A site that places acidic side chains beside small hydrophobic ones poses a double problem: a binder must cover the nonpolar surface while leaving the carboxylates with water or hydrogen-bond partners. Such a site, formed mainly by a helix and neighbouring strands, was examined on a GST N-terminal domain-containing protein from Novosphingobium, using a ranked series of nanobody variants. All structures and effects on binding were computed rather than measured, and are at best plausible estimates.

Target sequence: MSQAEFRPIAYLKDRCPWCLKFRLFLLESGLRGHFDFREFVPGDDREAAIRAELAPHFPKPSFPTVQIAPGVYMRESDDLIAHYAAAHGVDVGDLPTLDQYIRGPLVTIAELRAEIAELRG

Starting nanobody: EVQLVESGGGVVQPGGSLRLSCAASGFTSSDHLDYWYRQAAGIERELIASISYDGTTQYVDSVKGRFTISRDNSENTMYLQMNSLRAEDTGLYYCARIVRIGSGRKRAHLYWGQGTLVTVSS

Backbone model:
Amino acid sequence: MSQAEFRPIAYLKDRCPWCLKFRLFLLESGLRGHFDFREFVPGDDREAAIRAELAPHFPKPSFPTVQIAPGVYMRESDDLIAHYAAAHGVDVGDLPTLDQYIRGPLVTIAELRAEIAELRG
Amino acid sequence: EVQLVESGGGVVQPGGSLRLSCAASGFTSSDHLDYWYRQAAGIERELIASISYDGTTQYVDSVKGRFTISRDNSENTMYLQMNSLRAEDTGLYYCARIVRIGSGRKRAHLYWGQGTLVTVSS
């Protein structure tokens, strides 16, 4: 099934491991060219504008976020990957780099962040 | 065997209301994304509403404020409440569900219902 010719817009935060997860999915699956991107580095000029655009849709914006259809926004990297893998017939099992990132560095980052939070707290 | 079955379509006058139901059966995972789409004659299906894994709802601008998606997990049923209906809302309404398939299988499967017809005419 095909969708209207809307180009999805991905809202990404630099230094975000889950945004990198979504970027890796798009690159390895070959879908990157289907998207427009709005990106910011925490603290830069674009952050406030992006958060203001998303604020009406979510009490607390999070990243990655994608405008999947006009006025429809989806959050959570796992949901986004499932949505676009299904829409484009992508077998996520055929994406070994994404898999290695998810099961390796991403797990390590999450564990270290949890340990830091416990120590500060 | 997984199945999505829509019901509740019918003929209604402009300004009227309808409530669509989507009964889901055979799904073993609660890890799913649910959607309503519609298709008017001669055009492609369009997404109109979604409800994410955490229950967050989203609507395309043309239905925002008039339509409400909801889900009752204890009944395995998704709903679309349609208020203030207009002639341009006429079409075949489909529910859809994306699930991730079990551990060791890294696939997302999209399932469709058969559609239920909504006609808005005076």

Residues were numbered sequentially along each chain, without an antibody numbering scheme. In the starting model, binder residues L33, Y35, Y53, I98, R100 and A108 met the target helix carrying D78, D79, A82, H83 and A86. Binder residues L47, Q58 and V60 lay against the target strands at I68, V72 and Y73. Each step applied one mutation to the running best and was judged against it.

Step 1, A108L in CDR3, was predicted to destabilize the complex severely. The alanine had rested against target A82, whereas the leucine variant could not be placed reliably. Two facing alanines allow a close approach, and the larger side chain probably did not fit.

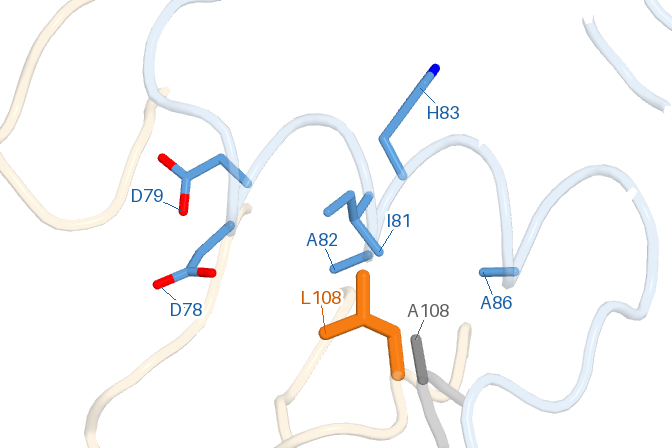
A108L laid onto the earlier pose, with the old side chain in gray, the new one in orange and target residues, including A82 and H83, in blue. The close-ups each come from a single predicted structure, whose polar contacts are dashed; the text goes by what most predictions agree on, which may be fewer bonds.

In step 2, R107Y in CDR3 left the predicted stability essentially unchanged and was not kept. Arginine had lain against target D91, while tyrosine met target V92 in a shifted pose. Binder Y35 lost its hydrogen bond and packing with target H83, and binder V60 left target V72, so the neutral result may have concealed offsetting changes.

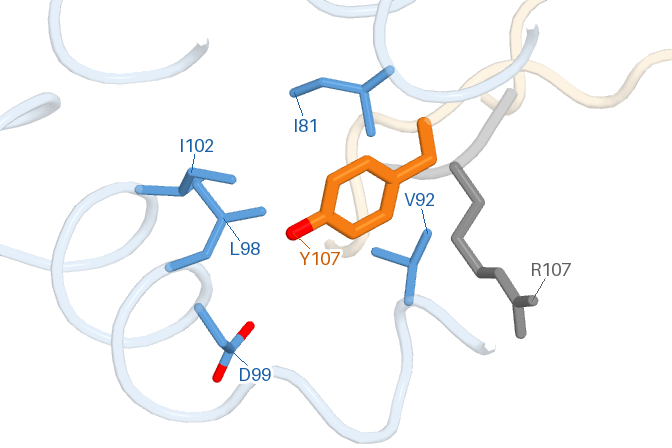
R107Y near target V92, L98 and D99, with the old binder laid onto the new pose.

The calculation strongly disfavored step 3, R100F in CDR3. Arginine had donated a hydrogen bond to the backbone of target D78 and touched both D78 and A82. With phenylalanine, no dependable binding mode emerged. The ring lacks a donor, and its rigid bulk may also have been hard to accommodate in these surroundings.

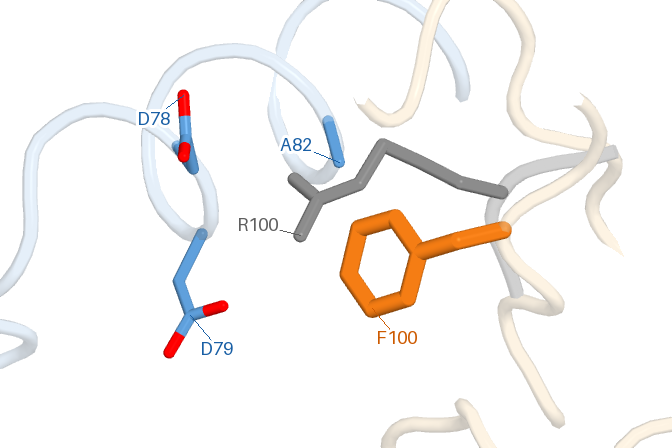
R100F beside target D78, D79 and A82.

Step 4 introduced I98G in CDR3, with a large predicted destabilization. Isoleucine had spanned target A82, H83 and A86, and without it the nanobody's position became uncertain. Glycine presumably left this helical face uncovered while making the loop more flexible.

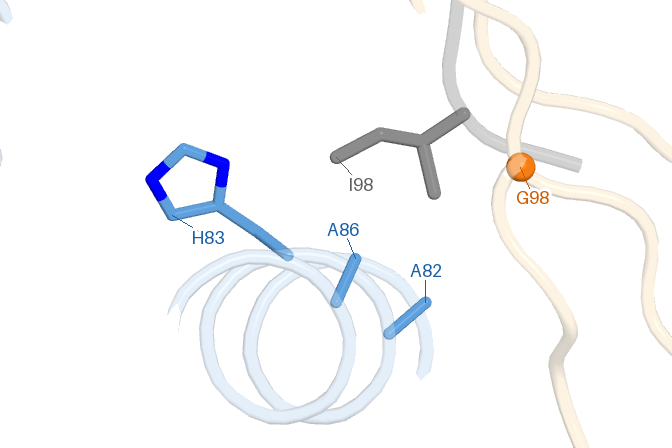
I98G facing target A82, H83 and A86.

R100Y, in step 5, was heavily disfavored, and the starting design remained the running best. The arginine's contacts with target D78 and A82 gave way to an ill-defined complex. In this background, adding a hydroxyl to the aromatic ring was evidently not enough to replace arginine.

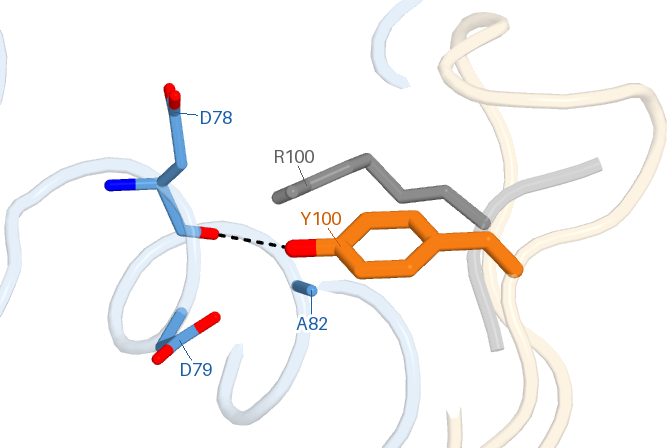
R100Y with target D78, D79 and A82.

Step 6, Y53S in CDR2, was predicted to stabilize the complex greatly and was carried forward. Tyrosine had simply leaned on target D79, whereas serine hydrogen-bonded to it through both side chain and backbone. Binder E46 also gained contact with target Q3. A ring pressed against a carboxylate can displace water without replacing its hydrogen bonds, so the small polar residue probably suited this acid better.

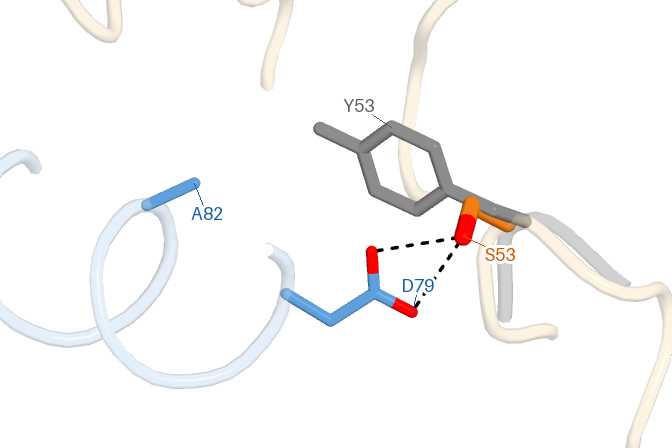
Y53S next to target D79 and A82.

In step 7, Y59H in CDR2 was favored by the calculation and joined Y53S in the running best. Both side chains only grazed target G71 and V72, so direct contacts did not explain the gain. Elsewhere, binder D61 formed a main-chain hydrogen bond with target P70, and binder R105 formed a salt bridge with target D99, suggesting an indirect effect on how the nanobody was seated.

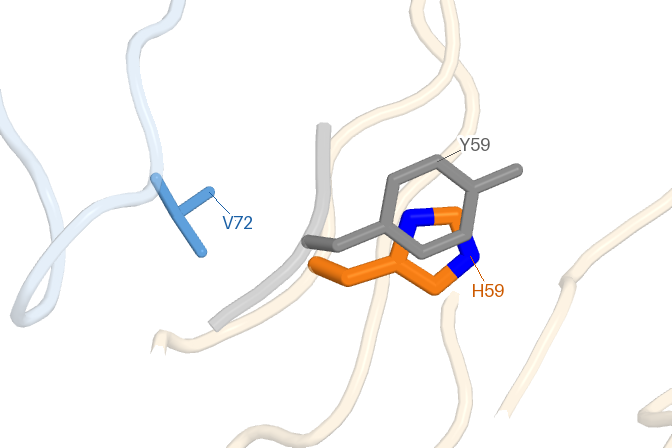
Y59H near target V72.

G104Q in CDR3, tested in step 8, made no appreciable difference to the prediction and was set aside. Glycine had been at the edge of contact with target R103, and glutamine only brushed target D99 and R103. The salt bridge to D99 passed from binder R105 to binder K106, plausibly an even exchange.

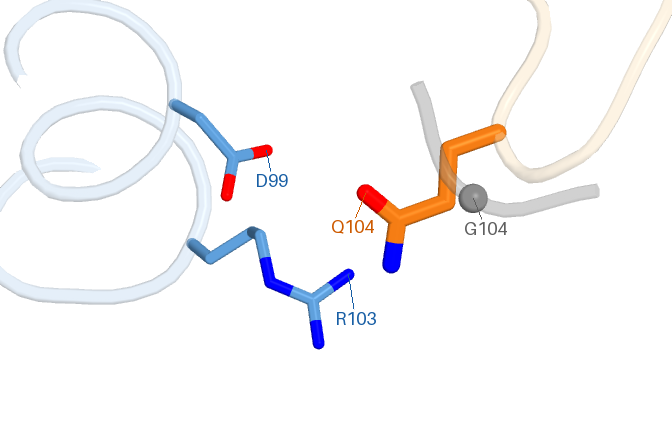
G104Q with target D99 and R103.

Step 9, R107G, was predicted to destabilize the complex. In the running best, this arginine formed a salt bridge with target D91. Glycine scarcely reached target V92, and the bridge between binder R105 and target D99 also disappeared. Since tyrosine had been tolerated earlier, the cost may have come from lost side-chain contact or a looser loop more than from lost charge.

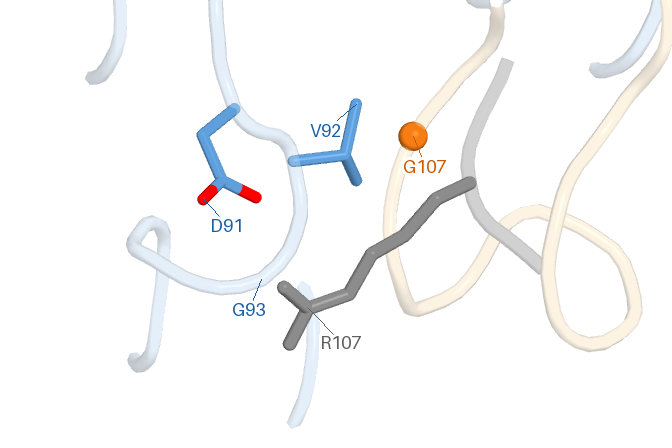
R107G beside target D91, V92 and G93.

The calculation disfavored T56K, the CDR2 mutation of step 10. Threonine had made only glancing contact with target F58 and R75, whereas lysine brought a positive charge close to R75. Repulsion was the likely cause, and a new contact between binder L110 and target A86 did not make up the difference.

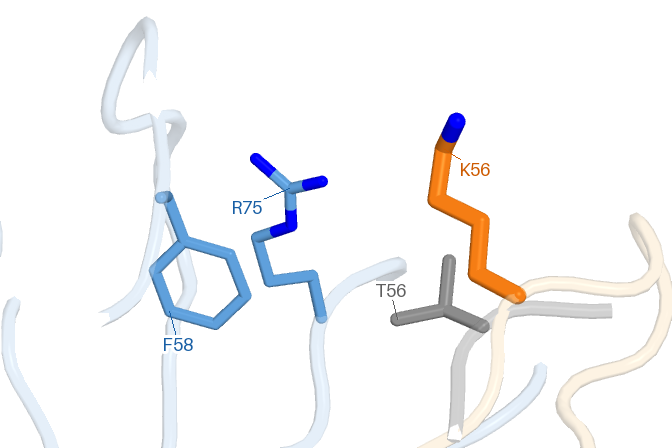
T56K near target F58 and R75.

In step 11, R105S in CDR3 was computed to be about neutral, leaving the running best unchanged. Arginine had hydrogen-bonded to the backbone of target V92 and G93, lain against both and paired with target D99. Serine kept only a marginal contact with V92. The lost interactions apparently contributed little, perhaps because ordering and desolvating a flexible arginine offset their benefit.

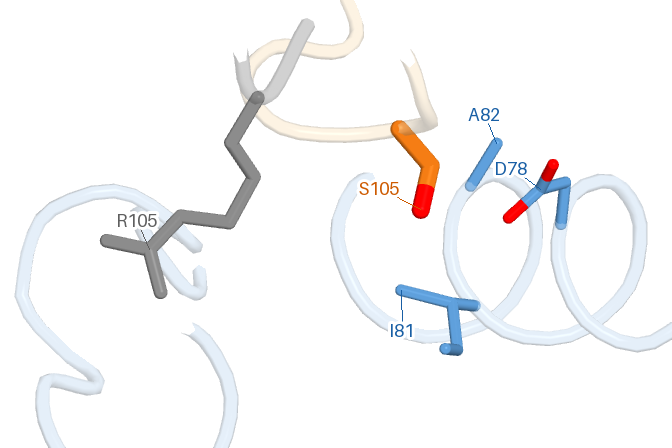
R105S with target D78, I81 and A82, the old binder laid onto the new pose.

Step 12 applied R100Y to the design carrying Y53S and Y59H, where it was predicted to stabilize the complex and became part of the running best. Arginine had bonded to the backbone of target D78, formed a salt bridge with D79 and touched A82. Tyrosine hydrogen-bonded to the backbone of both aspartates and to the D79 side chain, while resting against D78 and A82. Binder R105 moved from target D99 to D78, and binder L110 gained contact with target A86.

The same mutation had been heavily disfavored in step 5. Binder positions 53 and 100 both bordered target D79, so removing one tyrosine may have made room for the other, although no variant separated the influence of Y53S from that of Y59H.

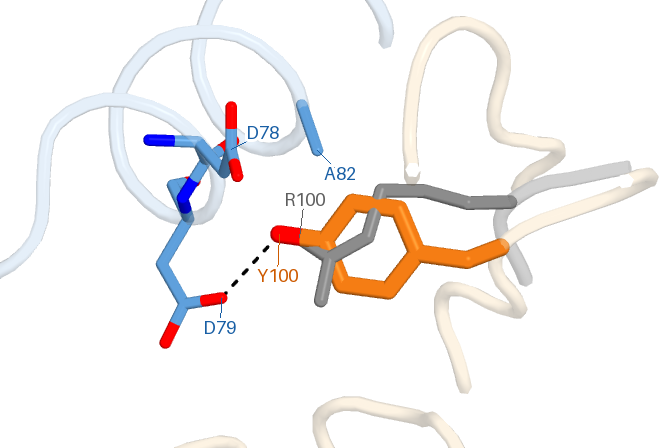
R100Y alongside target D78, D79 and A82.

Step 13, Q58L in CDR2, was strongly disfavored. Glutamine had lain along target V72 and Y73 and hydrogen-bonded to the Y73 backbone, while the leucine variant yielded no trustworthy arrangement. Leucine is similar in size but has no amide, which suggested that this strand needed a polar partner as well as cover.

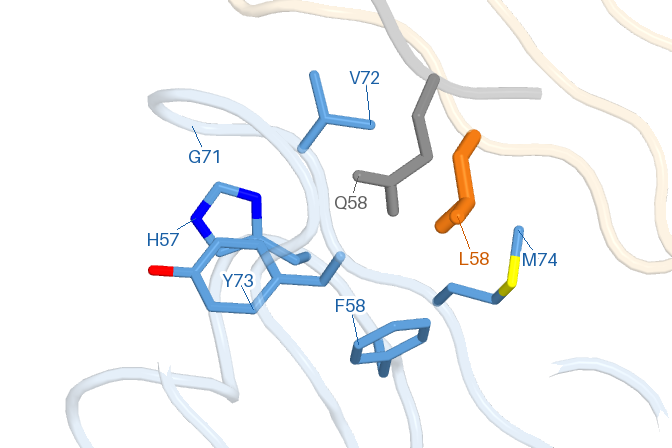
Q58L among target residues including V72, Y73 and M74.

With Q58Y in step 14, the predicted destabilization was large. The glutamine's contacts with target V72 and Y73 had no identifiable replacement, because the model no longer settled on a pose. Tyrosine can form hydrogen bonds, but its hydroxyl sits at the end of a rigid ring and probably could not reproduce the geometry of the amide.

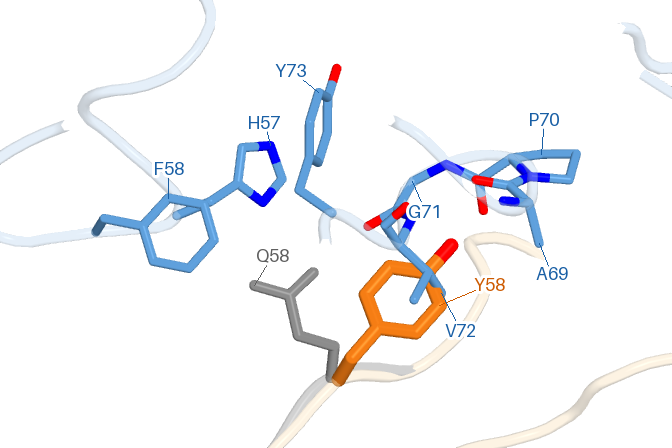
Q58Y laid onto the earlier pose, near target residues including G71, V72 and Y73.

Y35S in CDR1, the mutation of step 15, was sharply disfavored by the calculation. Tyrosine had contacted target M74 and H83 and hydrogen-bonded to the histidine, linking strand and helix. The serine variant could not be positioned with confidence. It retained a hydroxyl but presumably lacked the reach and the packing surface of the ring.

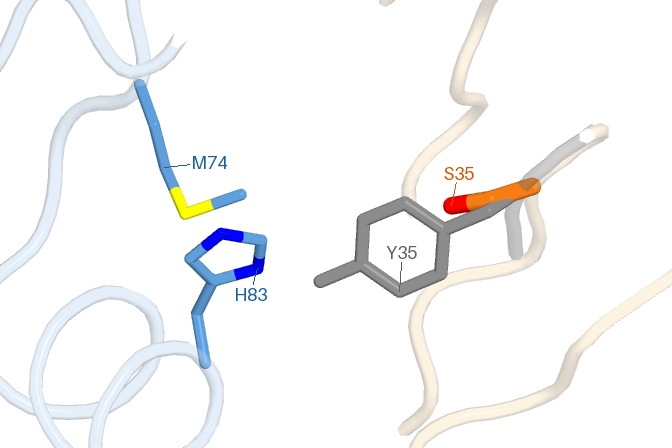
Y35S laid onto the earlier pose, with target M74 and H83.

Step 16, L110F in CDR3, was predicted to destabilize the complex. Phenylalanine touched target A86 as leucine had, but binder I98 lost its own contact with that alanine. The larger ring seemed to compete with its neighbour for a very small hydrophobic surface.

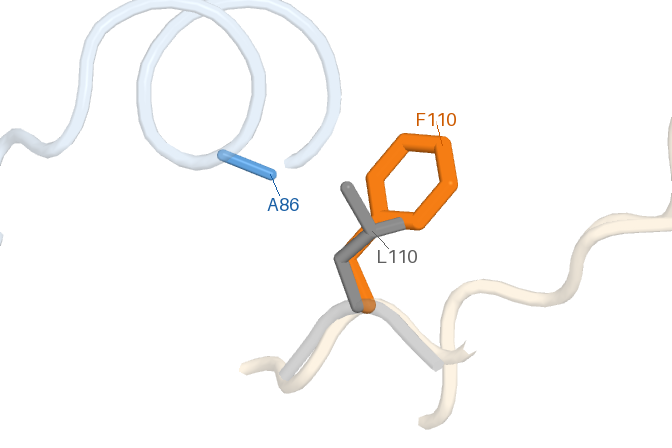
L110F beside target A86.

In step 17, the calculation heavily disfavored I98Y. Isoleucine had covered target A82 and A86, and the tyrosine variant gave no convincing complex. Taken with I98G, this suggested a closely fitted space against the helix, which glycine left empty and tyrosine overfilled.

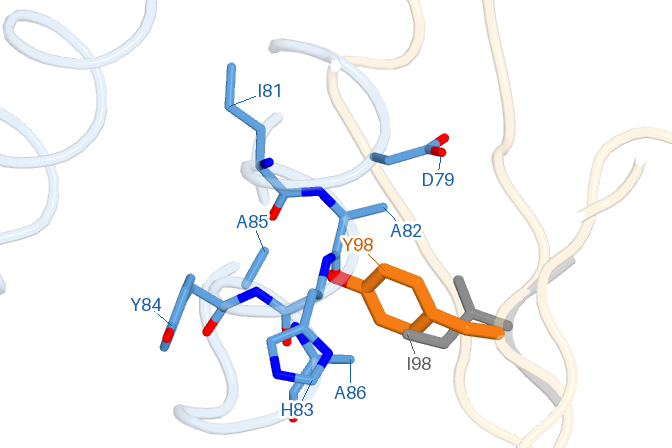
I98Y laid onto the earlier pose, facing target residues including A82, H83 and A86.

The best design of the series carried Y53S, Y59H and R100Y. It was favored over the starting nanobody by a wide margin, and its interface was predicted with confidence.

Final nanobody: EVQLVESGGGVVQPGGSLRLSCAASGFTSSDHLDYWYRQAAGIERELIASISSDGTTQHVDSVKGRFTISRDNSENTMYLQMNSLRAEDTGLYYCARIVYIGSGRKRAHLYWGQGTLVTVSS

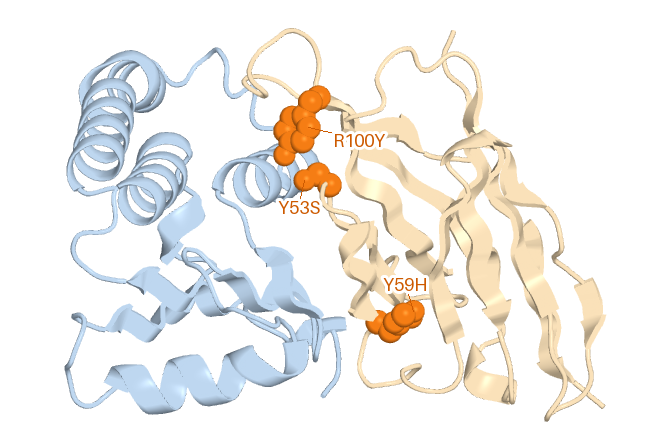
The whole final complex, with the target in pale blue, the binder in pale orange and the side chains of Y53S, Y59H and R100Y as orange spheres.

Overall, the predictions favored a binder that supplied hydrogen bonds to the acidic part of the target helix and fitted closely over its alanines. Target D78 and D79 were best served by a small polar side chain at binder position 53 together with tyrosine at 100, the latter favored only once S53 and H59 were present. Histidine at 59 appeared to help indirectly. Over target A82 and A86, the preference was for aliphatic residues of matched size, namely binder I98, A108 and L110. Toward the strands, the modelled interface relied on the long aromatic side chain of binder Y35, reaching target M74 and H83, and on the amide of binder Q58, bonded to the backbone of target Y73.

The calculations argued against added bulk at binder positions 98, 108 and 110, against cutting back the side chains at 35, 98 and 107, and against leucine or tyrosine at 58. They also disfavored a positive charge beside target R75, and aromatic rings at both binder positions 53 and 100. Binder positions 104 and 105 tolerated the substitutions tried, so the predicted priority lay with close packing and well-placed hydrogen bonds on the helix and its neighbouring strands.